The binder covers a mostly helical surface of Wag31, a cell wall synthesis protein from Actinomycetes. A hydrophobic strip of phenylalanine, leucine and isoleucine runs through the site, bordered by acidic side chains and a stretch of loop. The structures and outcomes that follow all come from prediction rather than measurement, so real binding may differ.

Target sequence: MRIGIFPGMIEGMTPSEIHYIAFRKPPLGKRGYDEDDVDDLLERLERFFRDPAGASMTADDVRKAQFRKPPIGKRGYDTGDVDDFLDQVVNEWPQVKTDQSFPGSHRSAS

Starting binder: EEEIVKIMRKMLKYMKSPSQKEAIKALIEEIERLERSGEHSQQTRNLIQIAARIAIILMKRALRKQRQQ

The binder has three helices and 69 residues, and its third helix lies along the strip. Each round makes one or two swaps in the template, the best binder so far, and is judged against it.

The first round pairs N46→L with K60→R, and the computed result is negative for binding. In the template, the binder's N46 hydrogen-bonds to the target's E92, while K60 hydrogen-bonds to the target's H19 and rests against A22. Leucine cannot make the first bond, and arginine may not fit the second. The variant has no reliable pose, however, so neither swap can be singled out.

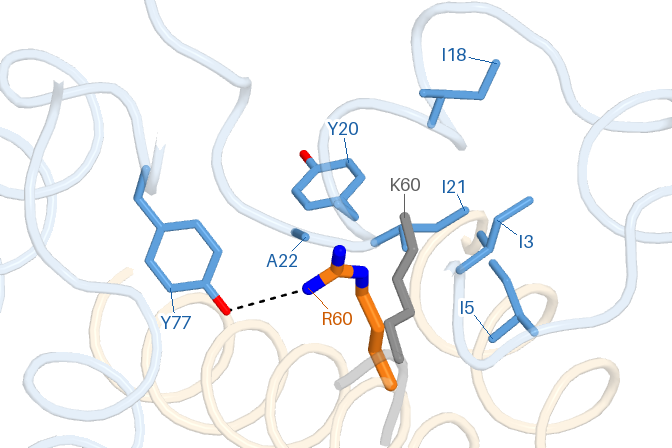
K60→R near the target's I18, Y20, I21 and A22, with the old side chain gray, the new one orange and target residues blue. In every panel, a dashed line is a polar contact in that particular model; the discussion ignores those that don't recur across predictions.

Next come I50→A and I54→L, and the predicted call is sharply reduced binding. Both isoleucines sit mid-interface on the third helix, I50 against the target's F49, F85, Q88, V89 and E92, and I54 against its L42, L45, E46, F49 and F85. The variant cannot be placed with confidence. Alanine probably leaves a cavity, while leucine keeps the volume but branches differently.

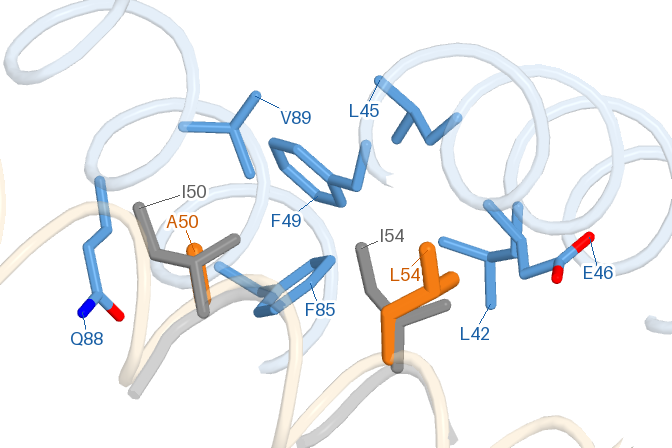
I50→A and I54→L among the target's L42, L45, F49, F85 and V89.

Carrying I4→L and I54→M, the binder is predicted to be weaker than the template. I4, on the first helix, leans on the target's I18, and I54 fills the hydrophobic pocket just described. No dependable pose emerges. Both replacements are still greasy, which suggests that shape matters at one or both positions.

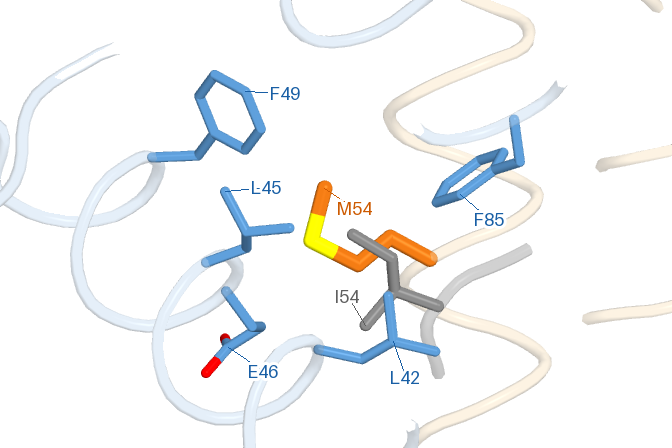
I54→M beside the target's L42, L45, E46, F49 and F85.

What E30→M with Q43→R produces is tighter predicted binding. On the second helix, E30 grazes the target's F49 and R50, whereas M30 brushes only F49. On the third, Q43 gives up a hydrogen bond to the target's W93 backbone, and R43 just reaches E92. The pose shifts, the binder's R61 gains a salt bridge to the target's D40, and its L47 leaves F49. Methionine suits an aromatic neighbour and arginine an acidic one, but such light contacts do not tell us which helps. Both swaps enter the template.

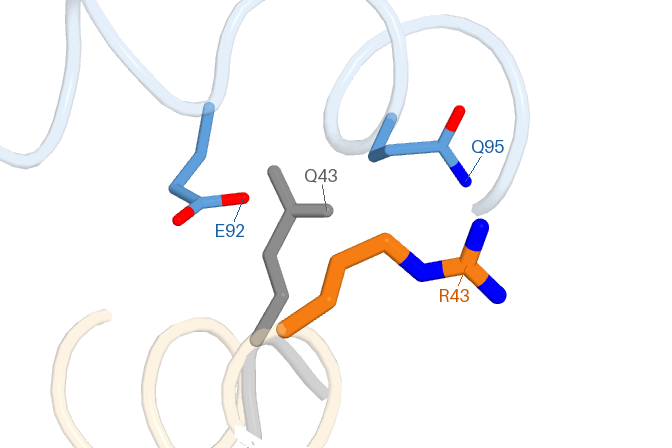
Q43→R near the target's E92 and Q95, with the old binder laid onto the new pose.

The following round combines L34→A with I54→E and computes as strongly negative for binding. L34 has no steady contact with the target, while I54 sits against the target's L42, L45, F49 and F85. The variant finds no convincing pose. Burying a carboxylate there is the likelier cause, although trimming L34 could also loosen the binder's own fold.

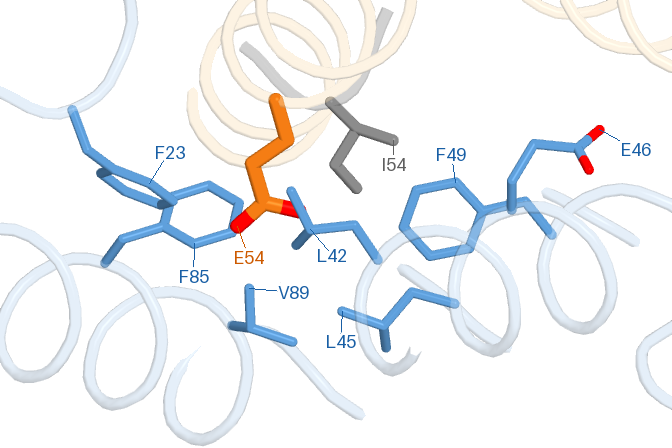
I54→E among the target's L42, L45, F49 and F85, with the variant laid onto the earlier pose.

For I56→T alone, the prediction is greatly reduced binding. This third-helix isoleucine packs against the target's I21. Threonine keeps that contact and adds a hydrogen bond to the target's Y20 backbone, so the contacts do not explain the drop. In this pose, the new bond may not repay the loss of hydrophobic bulk.

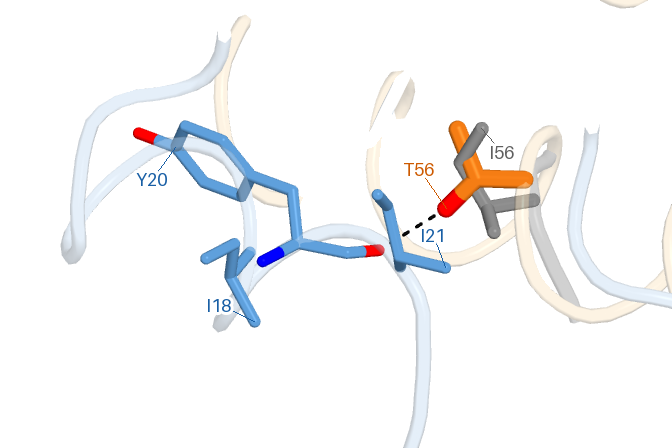
I56→T beside the target's I18, Y20 and I21.

With E2→Q and A52→G, the binder is expected to be much weaker than the template. Neither position holds a steady target contact, before or after. The pose moves and even gains packing, with the binder's I4, I7 and L47 meeting the target's Y20, E17 and E92 respectively. Those gains cannot account for the result. I suspect that glycine destabilizes the middle of the third helix, though it is not tested alone.

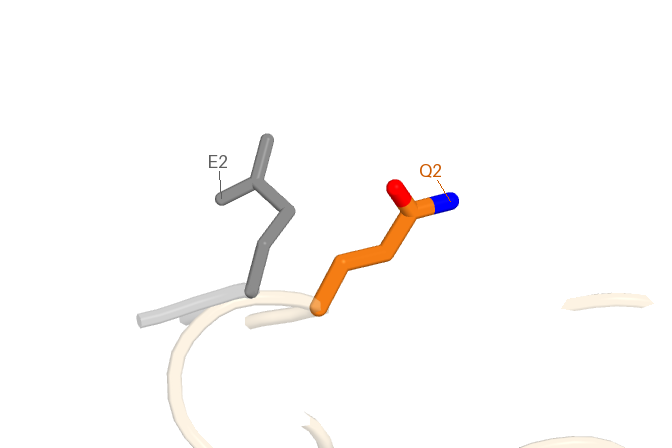
E2→Q, with no target residue close enough to be drawn.

I57→T produces much tighter binding in the model. Isoleucine at this third-helix position touches the target's A22, F23 and L42. Threonine keeps F23 and L42 and exchanges A22 for Y77. A smaller, still β-branched side chain with a hydroxyl plausibly fits better where the hydrophobic strip meets loop backbone and a tyrosine. The gain belongs to this one swap, and T57 joins the template.

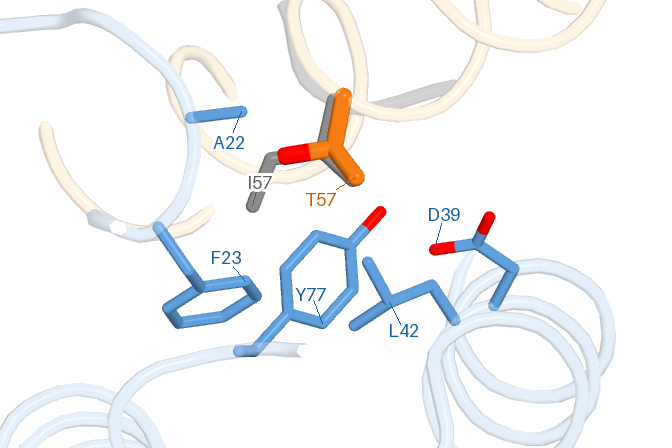
I57→T among the target's A22, F23, D39, L42 and Y77.

The pair L47→Y and I54→Y computes as heavily negative for binding. In the template, L47 lies against the target's E92 and I54 occupies its usual pocket. With both tyrosines, the binder has no trustworthy placement. A large ring with a polar tip probably overfills the space between the target's L42, L45, F49 and F85, but Y47 may contribute too.

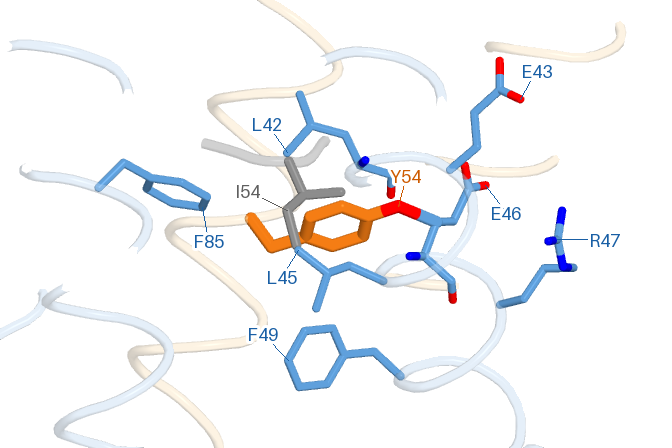
I54→Y beside the target's L42, L45, E46, F49 and F85.

Then comes K60→L, which is predicted to do essentially nothing to binding. By now the binder's K60, late in the third helix, only skims the target's A22, and leucine does the same. The positive charge seems dispensable in this pose. The template keeps its lysine.

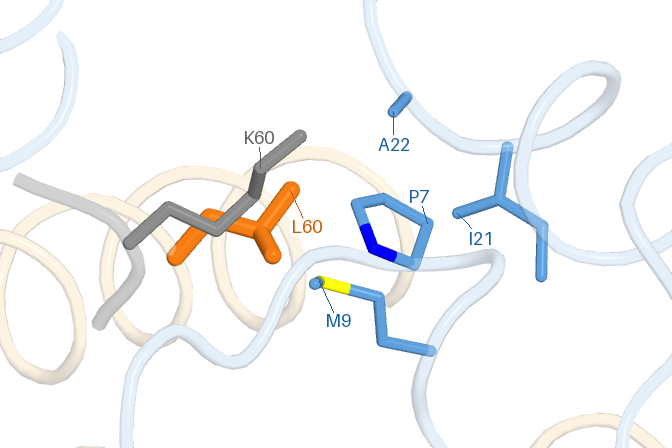
K60→L near the target's P7, M9, I21 and A22.

Carrying Y14→E and A23→E, the binder is modelled as far weaker than the template. Position 14, on the first helix, has no steady target contact in either form. A23, on the second, packs against the target's E46, and glutamate keeps that contact while bringing two negative charges close together. Repulsion is the natural reading, although losing Y14 might also disturb the binder itself.

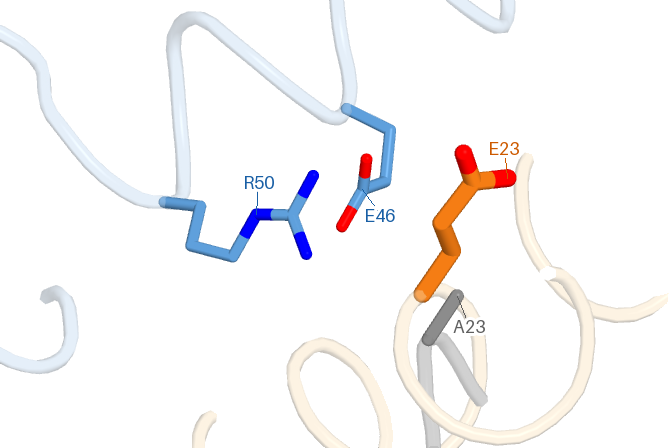
A23→E beside the target's E46 and R50.

Together, E39→D and I56→T produce tighter predicted binding. The binder's residue 39 lies in a loop and has no steady target contact either way. Where I56 touches only the target's I21, T56 packs against I18, I21 and A22 and hydrogen-bonds to the A22 backbone. The pose shifts, letting the binder's T57 bond to the target's F23 backbone. The binder's R61 trades its salt bridge with the target's D40 for one with E35 and stops packing on the target's D39, while the binder's A26 leaves R50.

This is the same I56→T that fared so poorly earlier, now accompanied by T57 and the loop swap. The neighbouring threonines may together settle the helix against the target's backbone, but E39→D could have a share in that. Both swaps are carried forward.

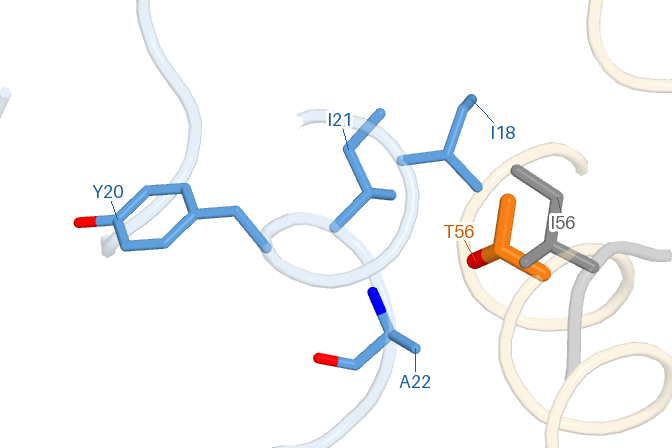
I56→T beside the target's I18, Y20, I21 and A22.

L58→P with R61→E is computed to be strongly negative for binding. In the template, L58 packs against the target's D39, L42 and E43, and R61 forms salt bridges with its E35, D36 and D39. No reliable pose survives. Either swap could be enough, since proline disrupts a helix and glutamate would face a cluster of like charges.

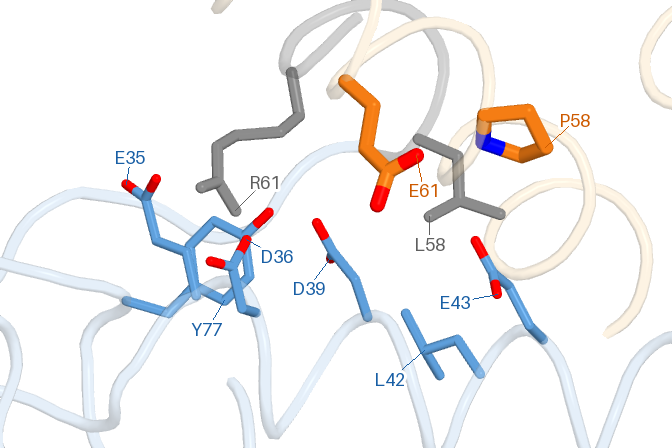
L58→P and R61→E near the target's E35, D36, D39, L42 and E43.

For N46→S, the predicted call is no real change in binding. Serine preserves asparagine's hydrogen bond and packing with the target's E92, and the pose adjusts to add a backbone-mediated hydrogen bond with the target's Q88. A small polar residue apparently does the same job, and the template retains N46.

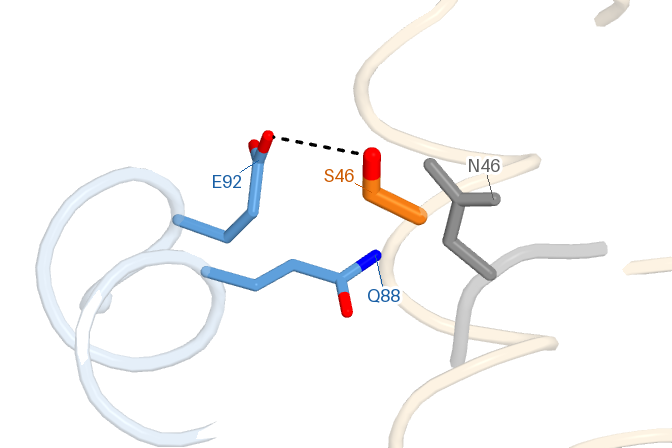
N46→S beside the target's Q88 and E92.

With N46→L on its own, the binder is expected to be much weaker than the template. Leucine still touches the target's E92 but cannot hydrogen-bond to it. As the pose shifts, the binder's R43 loses its bond to the E92 backbone, Q49 loses its bond to the target's Q88, and I4 leaves the target's I21. Renewed packing of the binder's A26 on R50, and of R61 on the target's D39, does not compensate. Taken with serine, this suggests that position 46 needs a hydrogen-bond donor.

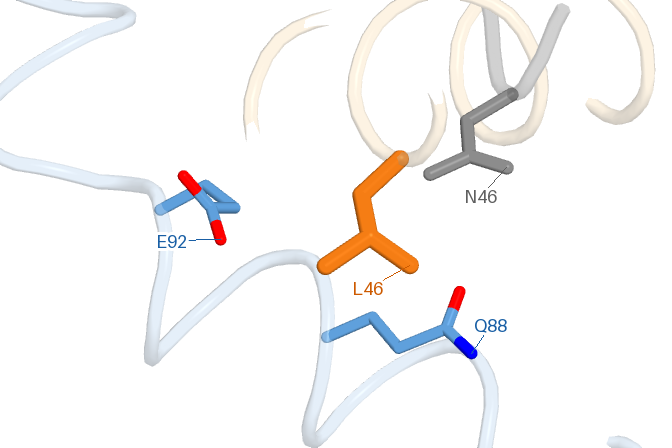
N46→L beside the target's Q88 and E92.

What L47→A with R61→T produces is weaker modelled binding. L47 rests on the target's F102, and alanine makes no steady contact. T61 hydrogen-bonds to the target's D39 and Y77 but gives up arginine's salt bridges. The pose shifts, with the binder's R43 losing its backbone bond and packing at the target's E92, and R53 its packing on I21. Neutral hydrogen bonds may be a poor substitute for charge pairing here, though the lost leucine contact could matter as well.

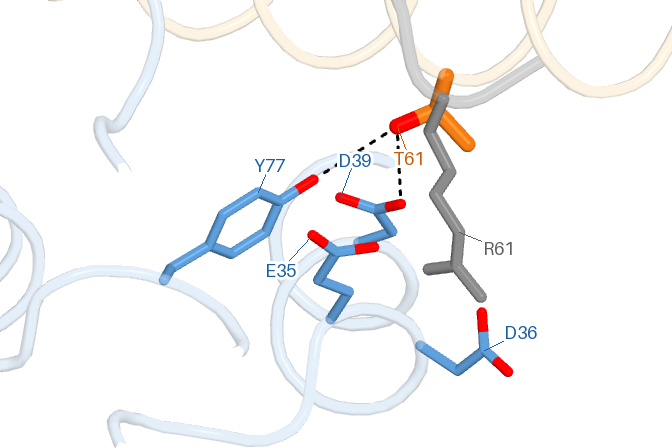
R61→T near the target's E35, D36, D39 and Y77.

The best design is therefore the template carrying E30→M, E39→D, Q43→R, I56→T and I57→T. It has a confidently modelled interface and is predicted to bind far better than the starting binder.

Final binder: EEEIVKIMRKMLKYMKSPSQKEAIKALIEMIERLERSGDHSQRTRNLIQIAARIATTLMKRALRKQRQQ

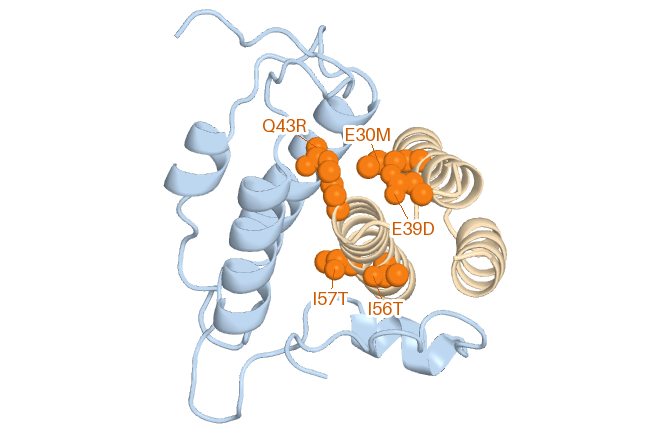
The final complex, with the target pale blue, the binder pale orange and side chains that differ from the start as orange spheres.

For this target, the predictions favor a helix with a hydrophobic centre and polar flanks. The binder's I50 and I54 carry the centre, covering the target's L42, L45, F49, F85 and V89, with L58 alongside. Every variant replacing I54 does worse, though always with a second swap, so isoleucine is the safest choice. Toward the target's A22 and F23, threonine is favored at binder position 57, and at 56 only in the company of T57 and the binder's D39.

On the flanks, the models favor a small hydrogen-bond donor at binder position 46, facing the target's E92. They also place the binder's R43, R53 and R61 in salt bridges with the target's E92, D81 and E35/D36/D39 cluster respectively, while binder position 60 tolerates lysine or leucine. The predictions argue against leucine at binder position 46 and, less directly, against charge or extra bulk at 54, acidic residues at 23 or 61, and glycine or proline within the third helix.